Designing a minibinder against a family I36 peptidase inhibitor

The binder covers a run of strands near the C-terminal end of its target, together with neighbouring loops that present both charged and nonpolar side chains. The target is a peptidase inhibitor family I36 protein from Pilimelia terevasa, or possibly one domain of it, and the binder has 66 residues.

Target sequence: MNRVTKMTVGASALLALLAPAVPANAADSALGWDCPEGKSCYYDGHEGTGRFWVAPSCGSFDLGRMNPPQNDKLNSVRNRGSGKVHLYNWIGSWDHVANFYPDSAGNLPQSVSNIVDRVVIDC

Starting binder sequence: MEEEKLSEEESRKLREEYYEKYGISEEVRRLIERNGPPEFYRYPTGETMHIFRKLTEEEAEALRRR

Structure prediction before any mutation:
Amino acid sequence: MNRVTKMTVGASALLALLAPAVPANAADSALGWDCPEGKSCYYDGHEGTGRFWVAPSCGSFDLGRMNPPQNDKLNSVRNRGSGKVHLYNWIGSWDHVANFYPDSAGNLPQSVSNIVDRVVIDC
Amino acid sequence: MEEEKLSEEESRKLREEYYEKYGISEEVRRLIERNGPPEFYRYPTGETMHIFRKLTEEEAEALRRR
Repeated sequence: MNRVTKMTVGASALLALLAPAVPANAADSALGWDCPEGKSCYYDGHEGTGRFWVAPSCGSFDLGRMNPPQNDKLNSVRNRGSGKVHLYNWIGSWDHVANFYPDSAGNLPQSVSNIVDRVVIDC
Repeated sequence: MEEEKLSEEESRKLREEYYEKYGISEEVRRLIERNGPPEFYRYPTGETMHIFRKLTEEEAEALRRR
């Protein structure tokens, strides 16, 4: 579901040479999967790129109620925490999308990319 | 509702496609496969996704370098 932001599809591979010359010692790599130990991490891009949220605890979190809202942007997850992560989309009821067990990471398939509204993390 | 884990034969094919899609070097492929190759699951929609069941920090670092 695309509301307003069609411009996030800037992943045109036309300019493979545009990668900035990032010094190795200054690179907090935007290339993927940055996630603090013990936490679960949520990314706008595939392969753990574009981290927009690190869950503060176990529990239930409605991404659309955050400020600014963070629903409908999730494309990958890395779970370095001890609780199983459950992902849901709102379609008039909560529709289960995916799970990420402790230590797991992965990309959501295209059909459920950018639709997640709620994250539930087992305590 | 639940995704279904694919057979090893199907997973091997998709794993090769994943490696090519993201430009994963042979060196990084060997590291990942030594520690647990990515698994593949079929969603009710018919699409597949890969999951690293255990993505270690060593593997994450390697993937950043590709």

All structures and outcomes here come from computed predictions of the interface, not from measured affinities. Each variant is made from the template, meaning the best design so far, and is compared with it. Every substitution is in the binder.

Is T45D favourable or unfavourable for binding? It is predicted to be strongly unfavourable, and the starting design remains the template. T45 sits in a binder loop and hydrogen bonds to the target's S111, whereas the aspartate variant has no reliable docked position. Aspartate can accept a hydrogen bond but cannot donate one as threonine does, and it adds a charge close to the binder's own E47. Either difference could explain the loss.

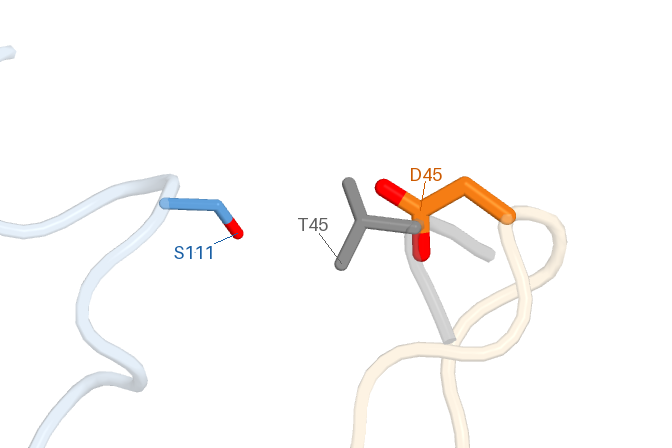
T45D laid onto the template's pose near target S111, with the old side chain gray, the new one orange and target residues blue. In every panel, a dashed line is a polar contact in that particular model; only those that persist from model to model count as bonds in the text.

How does a variant with Y43F, E47Y and M49S compare with the template? It probably underperforms by a wide margin and is dropped. In the template, these strand residues all lean on the target's P109. Y43 also packs against target A98, M49 against target F100, and binder E47 hydrogen bonds to target Q110 and S111. The variant cannot be placed with confidence. It removes a hydroxyl, a carboxylate and a nonpolar side chain together, so the blame cannot be divided.

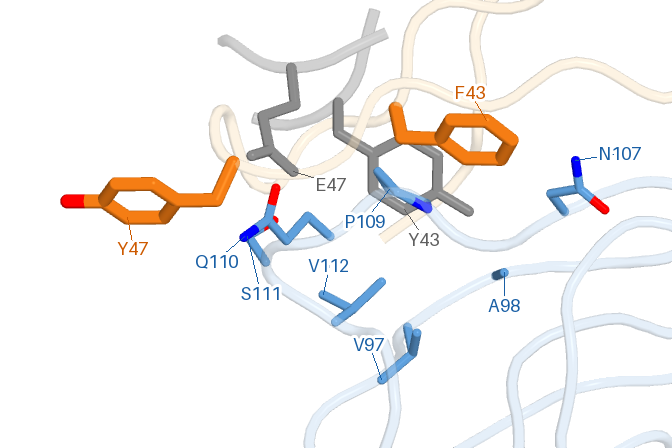
E47Y and Y43F laid onto the template's pose, near target A98, P109, Q110 and S111.

Is the I51S variant worse at binding than the template? Yes, it is predicted to be far worse, and I51 stays. This residue in the binder's second strand only grazes target S104 and A105, so its contacts hardly explain why the modelled complex becomes uncertain. Isoleucine is hydrophobic and favours strands, and a small polar serine may leave this one poorly supported.

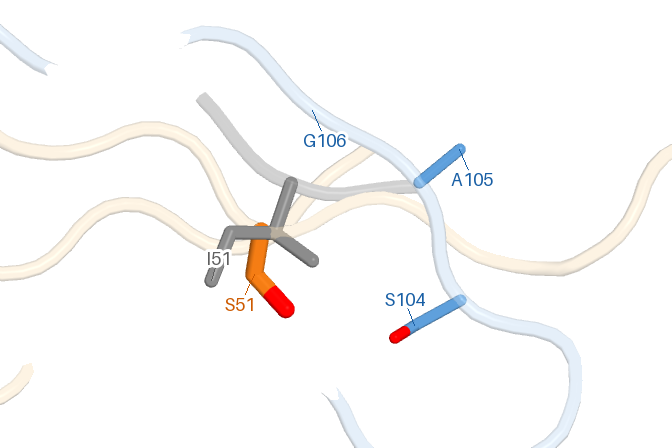
I51S laid onto the template's pose, beside target S104, A105 and G106.

Would H50M be a step backward for this binder? No, it is a large predicted step forward, and this variant becomes the template. H50, in the second strand, hydrogen bonds to the target's E47 and packs against its N107. Methionine only brushes target A105, G106 and N107, but its neighbours gain packing: M49 with target A98, I51 with target F100 and F52 with target A105. A flexible, uncharged side chain may let the whole strand settle more snugly, outweighing the lost hydrogen bond.

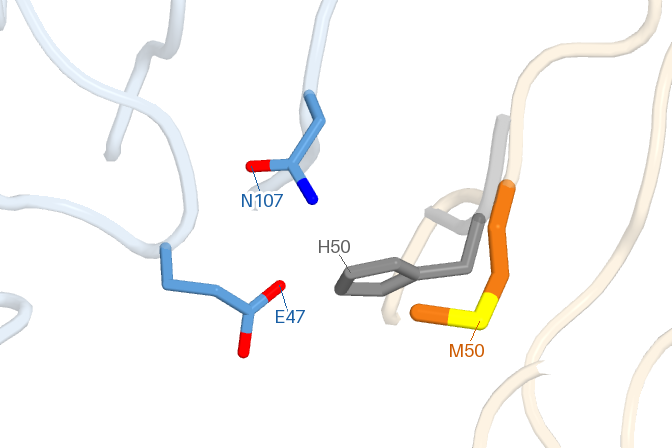
H50M with target E47 and N107.

What do F52M, K54D and A60T together mean for target engagement? Engagement is probably much weaker, so none is kept. In the template, F52 pairs its backbone with target A105 and packs against it, loop residue K54 rests on target D103, and A60 in the third helix lies at the fringe of target W33 and R78. The variant finds no convincing pose. An aspartate beside D103 could cause charge repulsion, though the lost aromatic ring or the bulkier threonine may matter too.

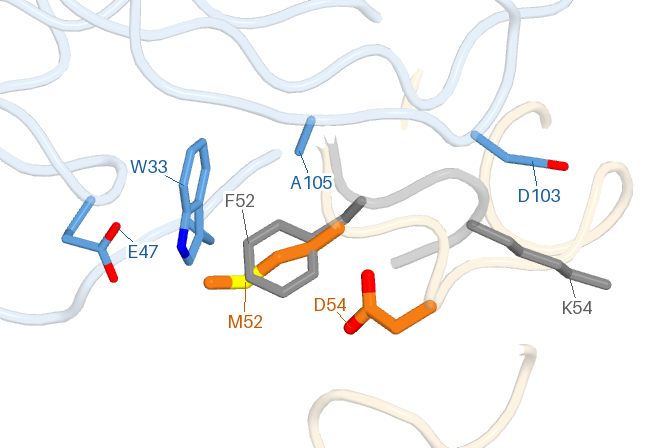
F52M and K54D laid onto the template's pose, with target W33, E47, D103 and A105.

Should I expect E47D to leave binding intact, or change it? Expect a change, much for the worse, so the template holds. The binder's E47 packs along target P109, Q110 and S111, hydrogen bonding to the backbone of Q110 and S111 and to the serine side chain. Aspartate keeps the charge but is a methylene shorter, and no dependable complex emerges. In this template, the shorter reach may make those bonds harder to form.

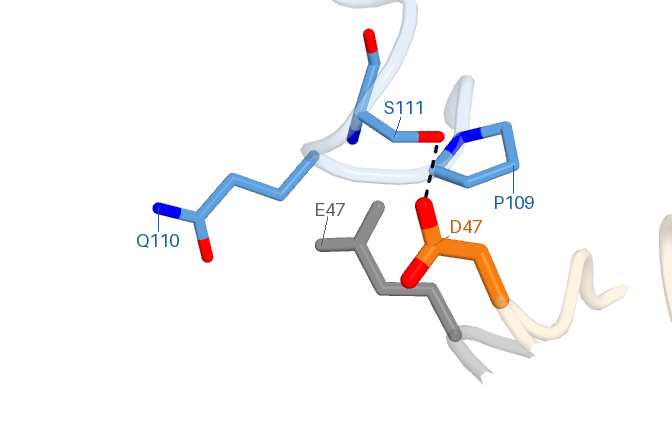
E47D near target P109, Q110 and S111.

Is E47D combined with R53P and E59T favourable or unfavourable? The combination is predicted to be favourable, and all three substitutions enter the template. D47 keeps the hydrogen bonds to target Q110 and S111 and the packing on P109, while binder T45 gains a hydrogen bond and packing with S111. Loop position 53 only skims target P102, D103 and S104 before and after, and helix position 59 makes no lasting target contact.

Since E47D fares badly alone, one or both of its companions evidently change what the strand tolerates. Proline might stiffen the loop that follows the strand, but no variant isolates that effect.

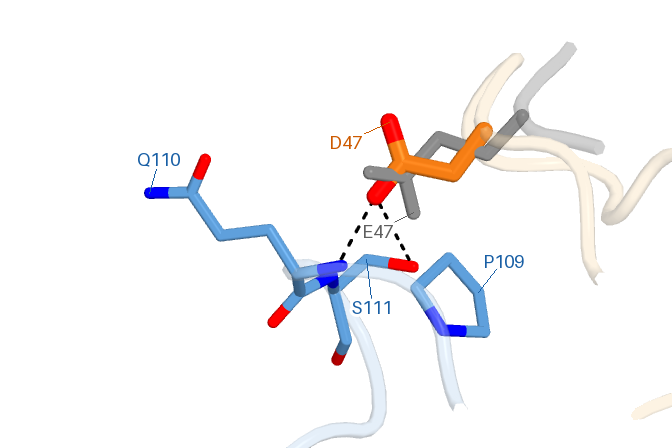
E47D in the combined variant, with target P109, Q110 and S111.

How do E3K, D47W and R64T together measure up against the template? They probably fall far short and are discarded. E3, near the binder's N-terminus, scarcely meets target V97 and A98. D47 bonds to the target loop at Q110 and S111, and R64 in the third helix packs against target L31 and hydrogen bonds to the backbone of target G32 and W33. The variant's placement is unreliable. Tryptophan lacks the carboxylate and threonine lacks arginine's reach, making both plausible but unproven causes.

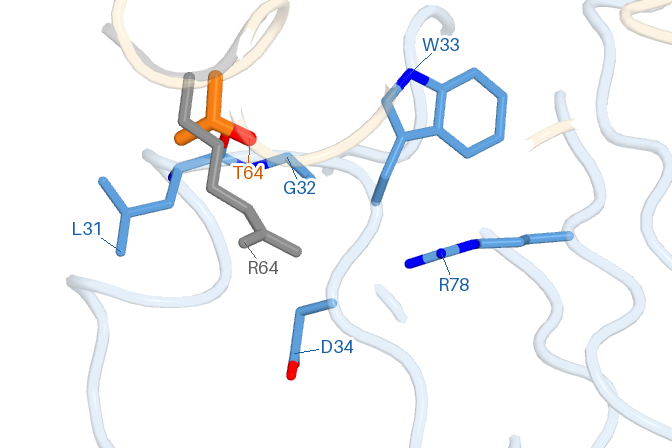
R64T laid onto the template's pose, near target L31, G32, W33, D34 and R78.

Does R30E make a worse binder than the template? No, the two are predicted to be comparable, and R30 is retained. Neither arginine nor glutamate at this site in the second helix holds a contact with the target, which probably explains why reversing the charge matters so little. Elsewhere, F52 loses its packing against target A105 at no apparent cost.

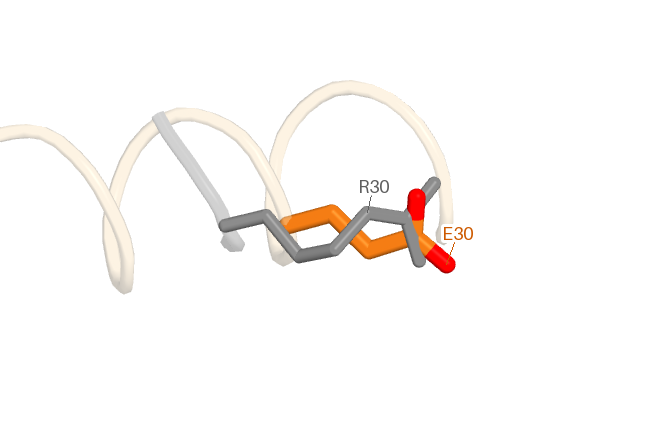
R30E, with no target residue close enough to be drawn.

Would E3K alone set the binder back? No, the prediction is more like standing still, and the template is unchanged. Lysine, like glutamate, makes only glancing contact with target V97 and A98, which offer no charged partner for either. This suggests that the earlier loss with E3K, D47W and R64T owes more to one or both of the other substitutions.

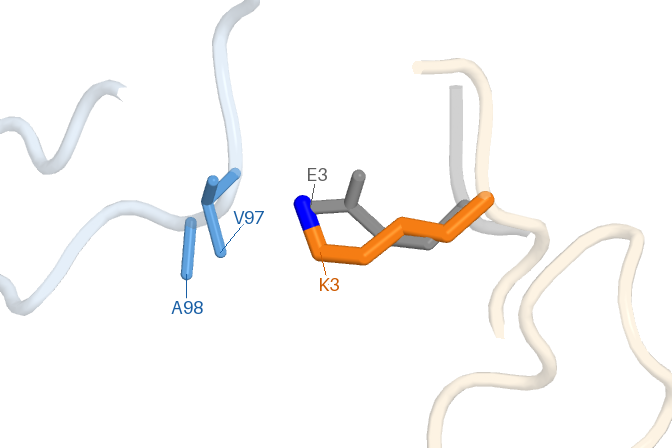
E3K beside target V97 and A98.

What is the likely consequence of T48P for engagement? Engagement is probably weaker, and T48 stays. Both residues lie just at the edge of target P109, but the surrounding contacts shift. M1 loses its hold on target D95 and V112, Y43 trades target P109 for V97 and A98, and M49 gains packing with target F100. Proline has no backbone amide hydrogen and fits poorly within strands, so it may distort the second strand.

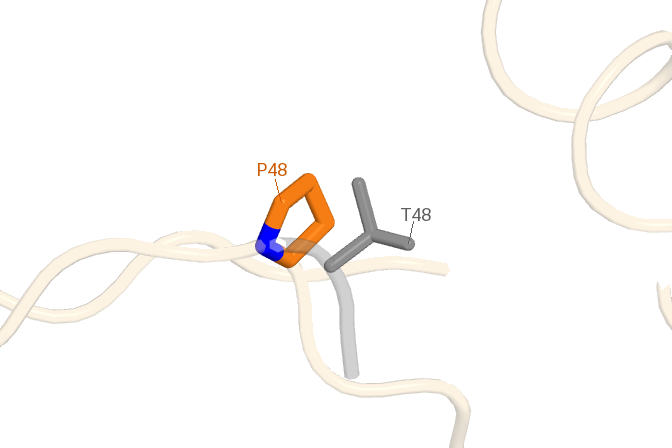
T48P, with no target residue near enough to be shown.

Should I expect L31E, D47E and T59E to preserve binding or alter it? Expect them to alter it, greatly for the worse; they are not carried forward. Binder L31 and T59 sit in helices with no persistent target contact, while D47 bonds to target Q110 and S111. The variant yields no trustworthy pose. Earlier templates dock with glutamate at both 47 and 59, which casts suspicion on L31E, perhaps through damage to the binder's own core. The reversions could also behave differently alongside P53.

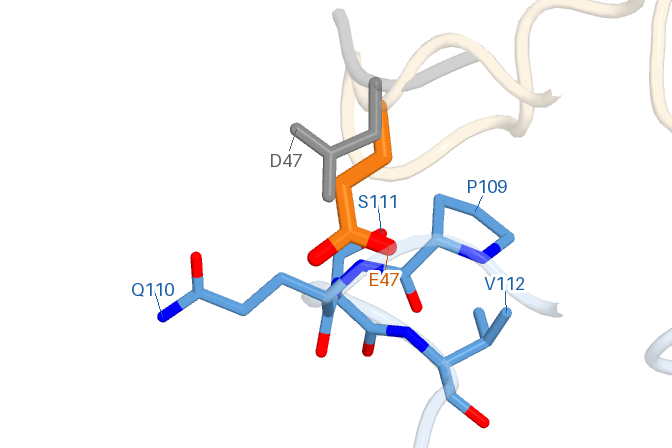
D47E laid onto the template's pose, with target P109, Q110, S111 and V112.

Is E3P favourable for binding, or unfavourable? It is predicted to be favourable and joins the template. Glutamate lightly touches target V97 and A98, and proline just V97. The gains lie elsewhere: E2 now hydrogen bonds to and packs against target H96, and Y43 packs against target V97, although M1 lets go of target V112. Because lysine here is neutral, removing the negative charge is an unlikely explanation. Proline's rigidity may instead steady the N-terminal loop.

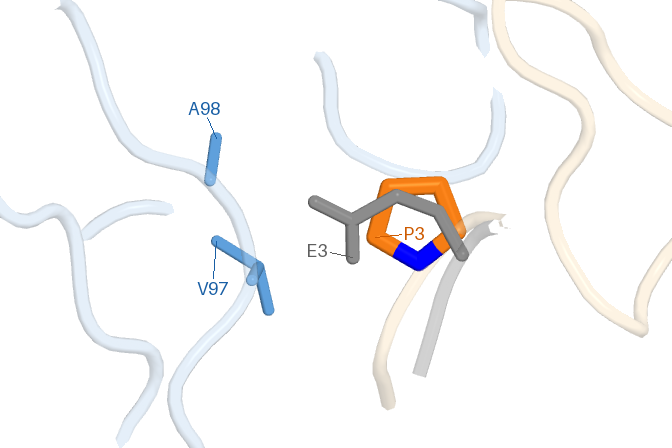
E3P beside target V97 and A98.

How does R64K compare with the template? It probably matches the template, which keeps its arginine. Both side chains pack against target L31. Lysine gives up the hydrogen bonds to the backbone of target G32 and W33, but it forms a salt bridge with target D34 and avoids the close approach to positively charged target R78. These gains and losses appear to cancel.

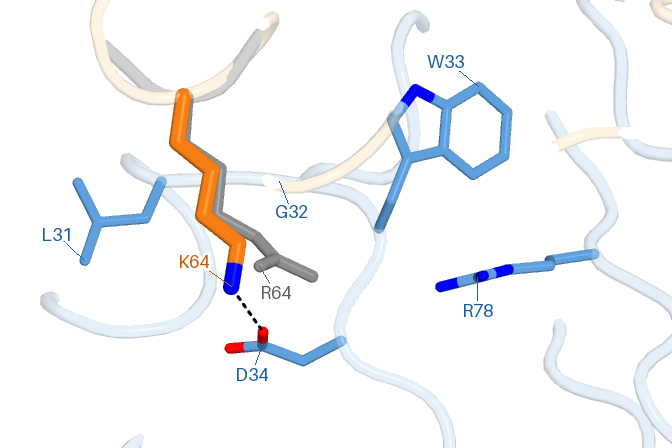
R64K among target L31, G32, W33, D34 and R78.

Is the Y22S variant a poorer binder than the template? No, they are comparable in the prediction, and Y22 remains. This tyrosine in the first helix packs against the target's E47, a contact that serine does not maintain. Y18 also loses its contacts with that glutamate, and M50 its backbone bond to target N107. Binder R66 gains a salt bridge with target E47, which may compensate.

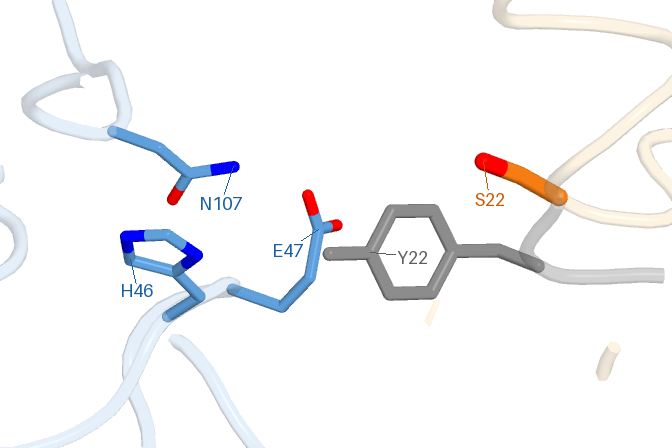
Y22S near target H46, E47 and N107.

Would T48I be a step backward? No, it is predicted to hold level, so the template stands. Isoleucine, like threonine, makes only marginal contact with target P109. Both are branched at the beta carbon and suit strands. Set beside the proline result, this suggests that backbone shape matters more here than side-chain polarity.

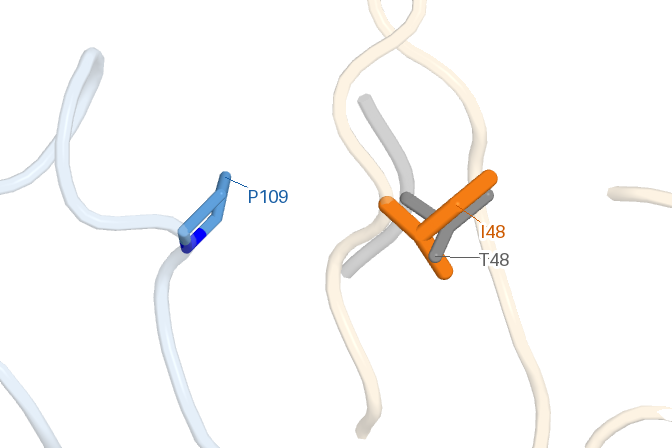
T48I next to target P109.

What should K54R do to target engagement? It probably changes nothing, and K54 is kept. Arginine packs against target D103 just as lysine does. Both are long and positively charged, which plausibly suits a loop position beside an acidic residue.

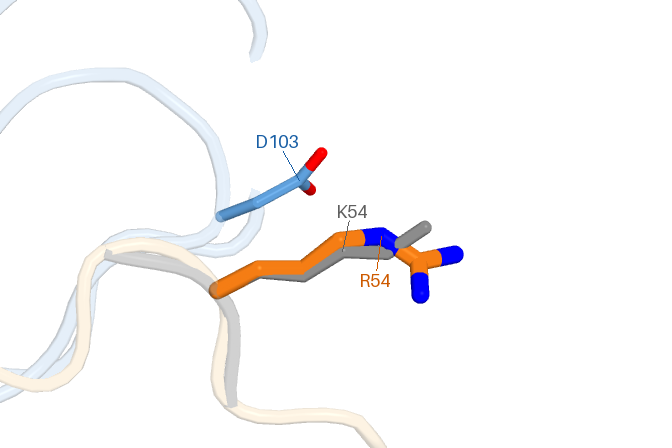
K54R with target D103.

The best design overall carries E3P, E47D, H50M, R53P and E59T. It is predicted to bind far better than the starting design, and its modelled interface is confident.

Final binder sequence: MEPEKLSEEESRKLREEYYEKYGISEEVRRLIERNGPPEFYRYPTGDTMMIFPKLTEETAEALRRR

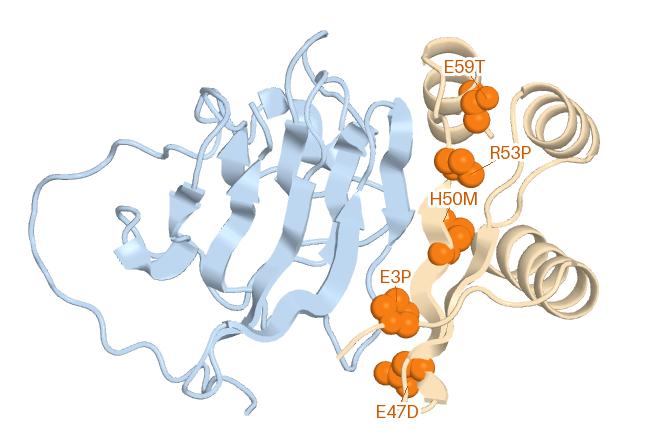
The whole final complex, with the target pale blue, the binder pale orange and side chains that differ from the start as orange spheres.

For this target, the predictions favour a well-supported binder strand whose backbone pairs with target N107 and A105 through positions 50 and 52. Methionine is preferred to histidine at 50, and isoleucine to serine at 51. Around them, Y43, M49 and I51 cover the nonpolar target residues V97, A98, F100, P109 and V112. The target loop at S111 is served by threonine at 45 and a carboxylate at 47, with aspartate favoured only in the company of P53 and T59.

Beyond the strand, the favoured design sets a long basic residue at 54 beside target D103, L55 against target W33 and R78, and E57 in salt bridges with target R78 and R80, though 55 and 57 are never varied. Arginine or lysine serves at 64, and proline at 3 seems to help the N-terminus meet target H96. Positions 22 and 30 look tolerant. The predictions argue against aspartate at 45, serine at 51 and proline at 48. They also suggest caution with aromatic residues at 47, an acid at 54 and a charge at binder position 31, each tested only alongside other substitutions.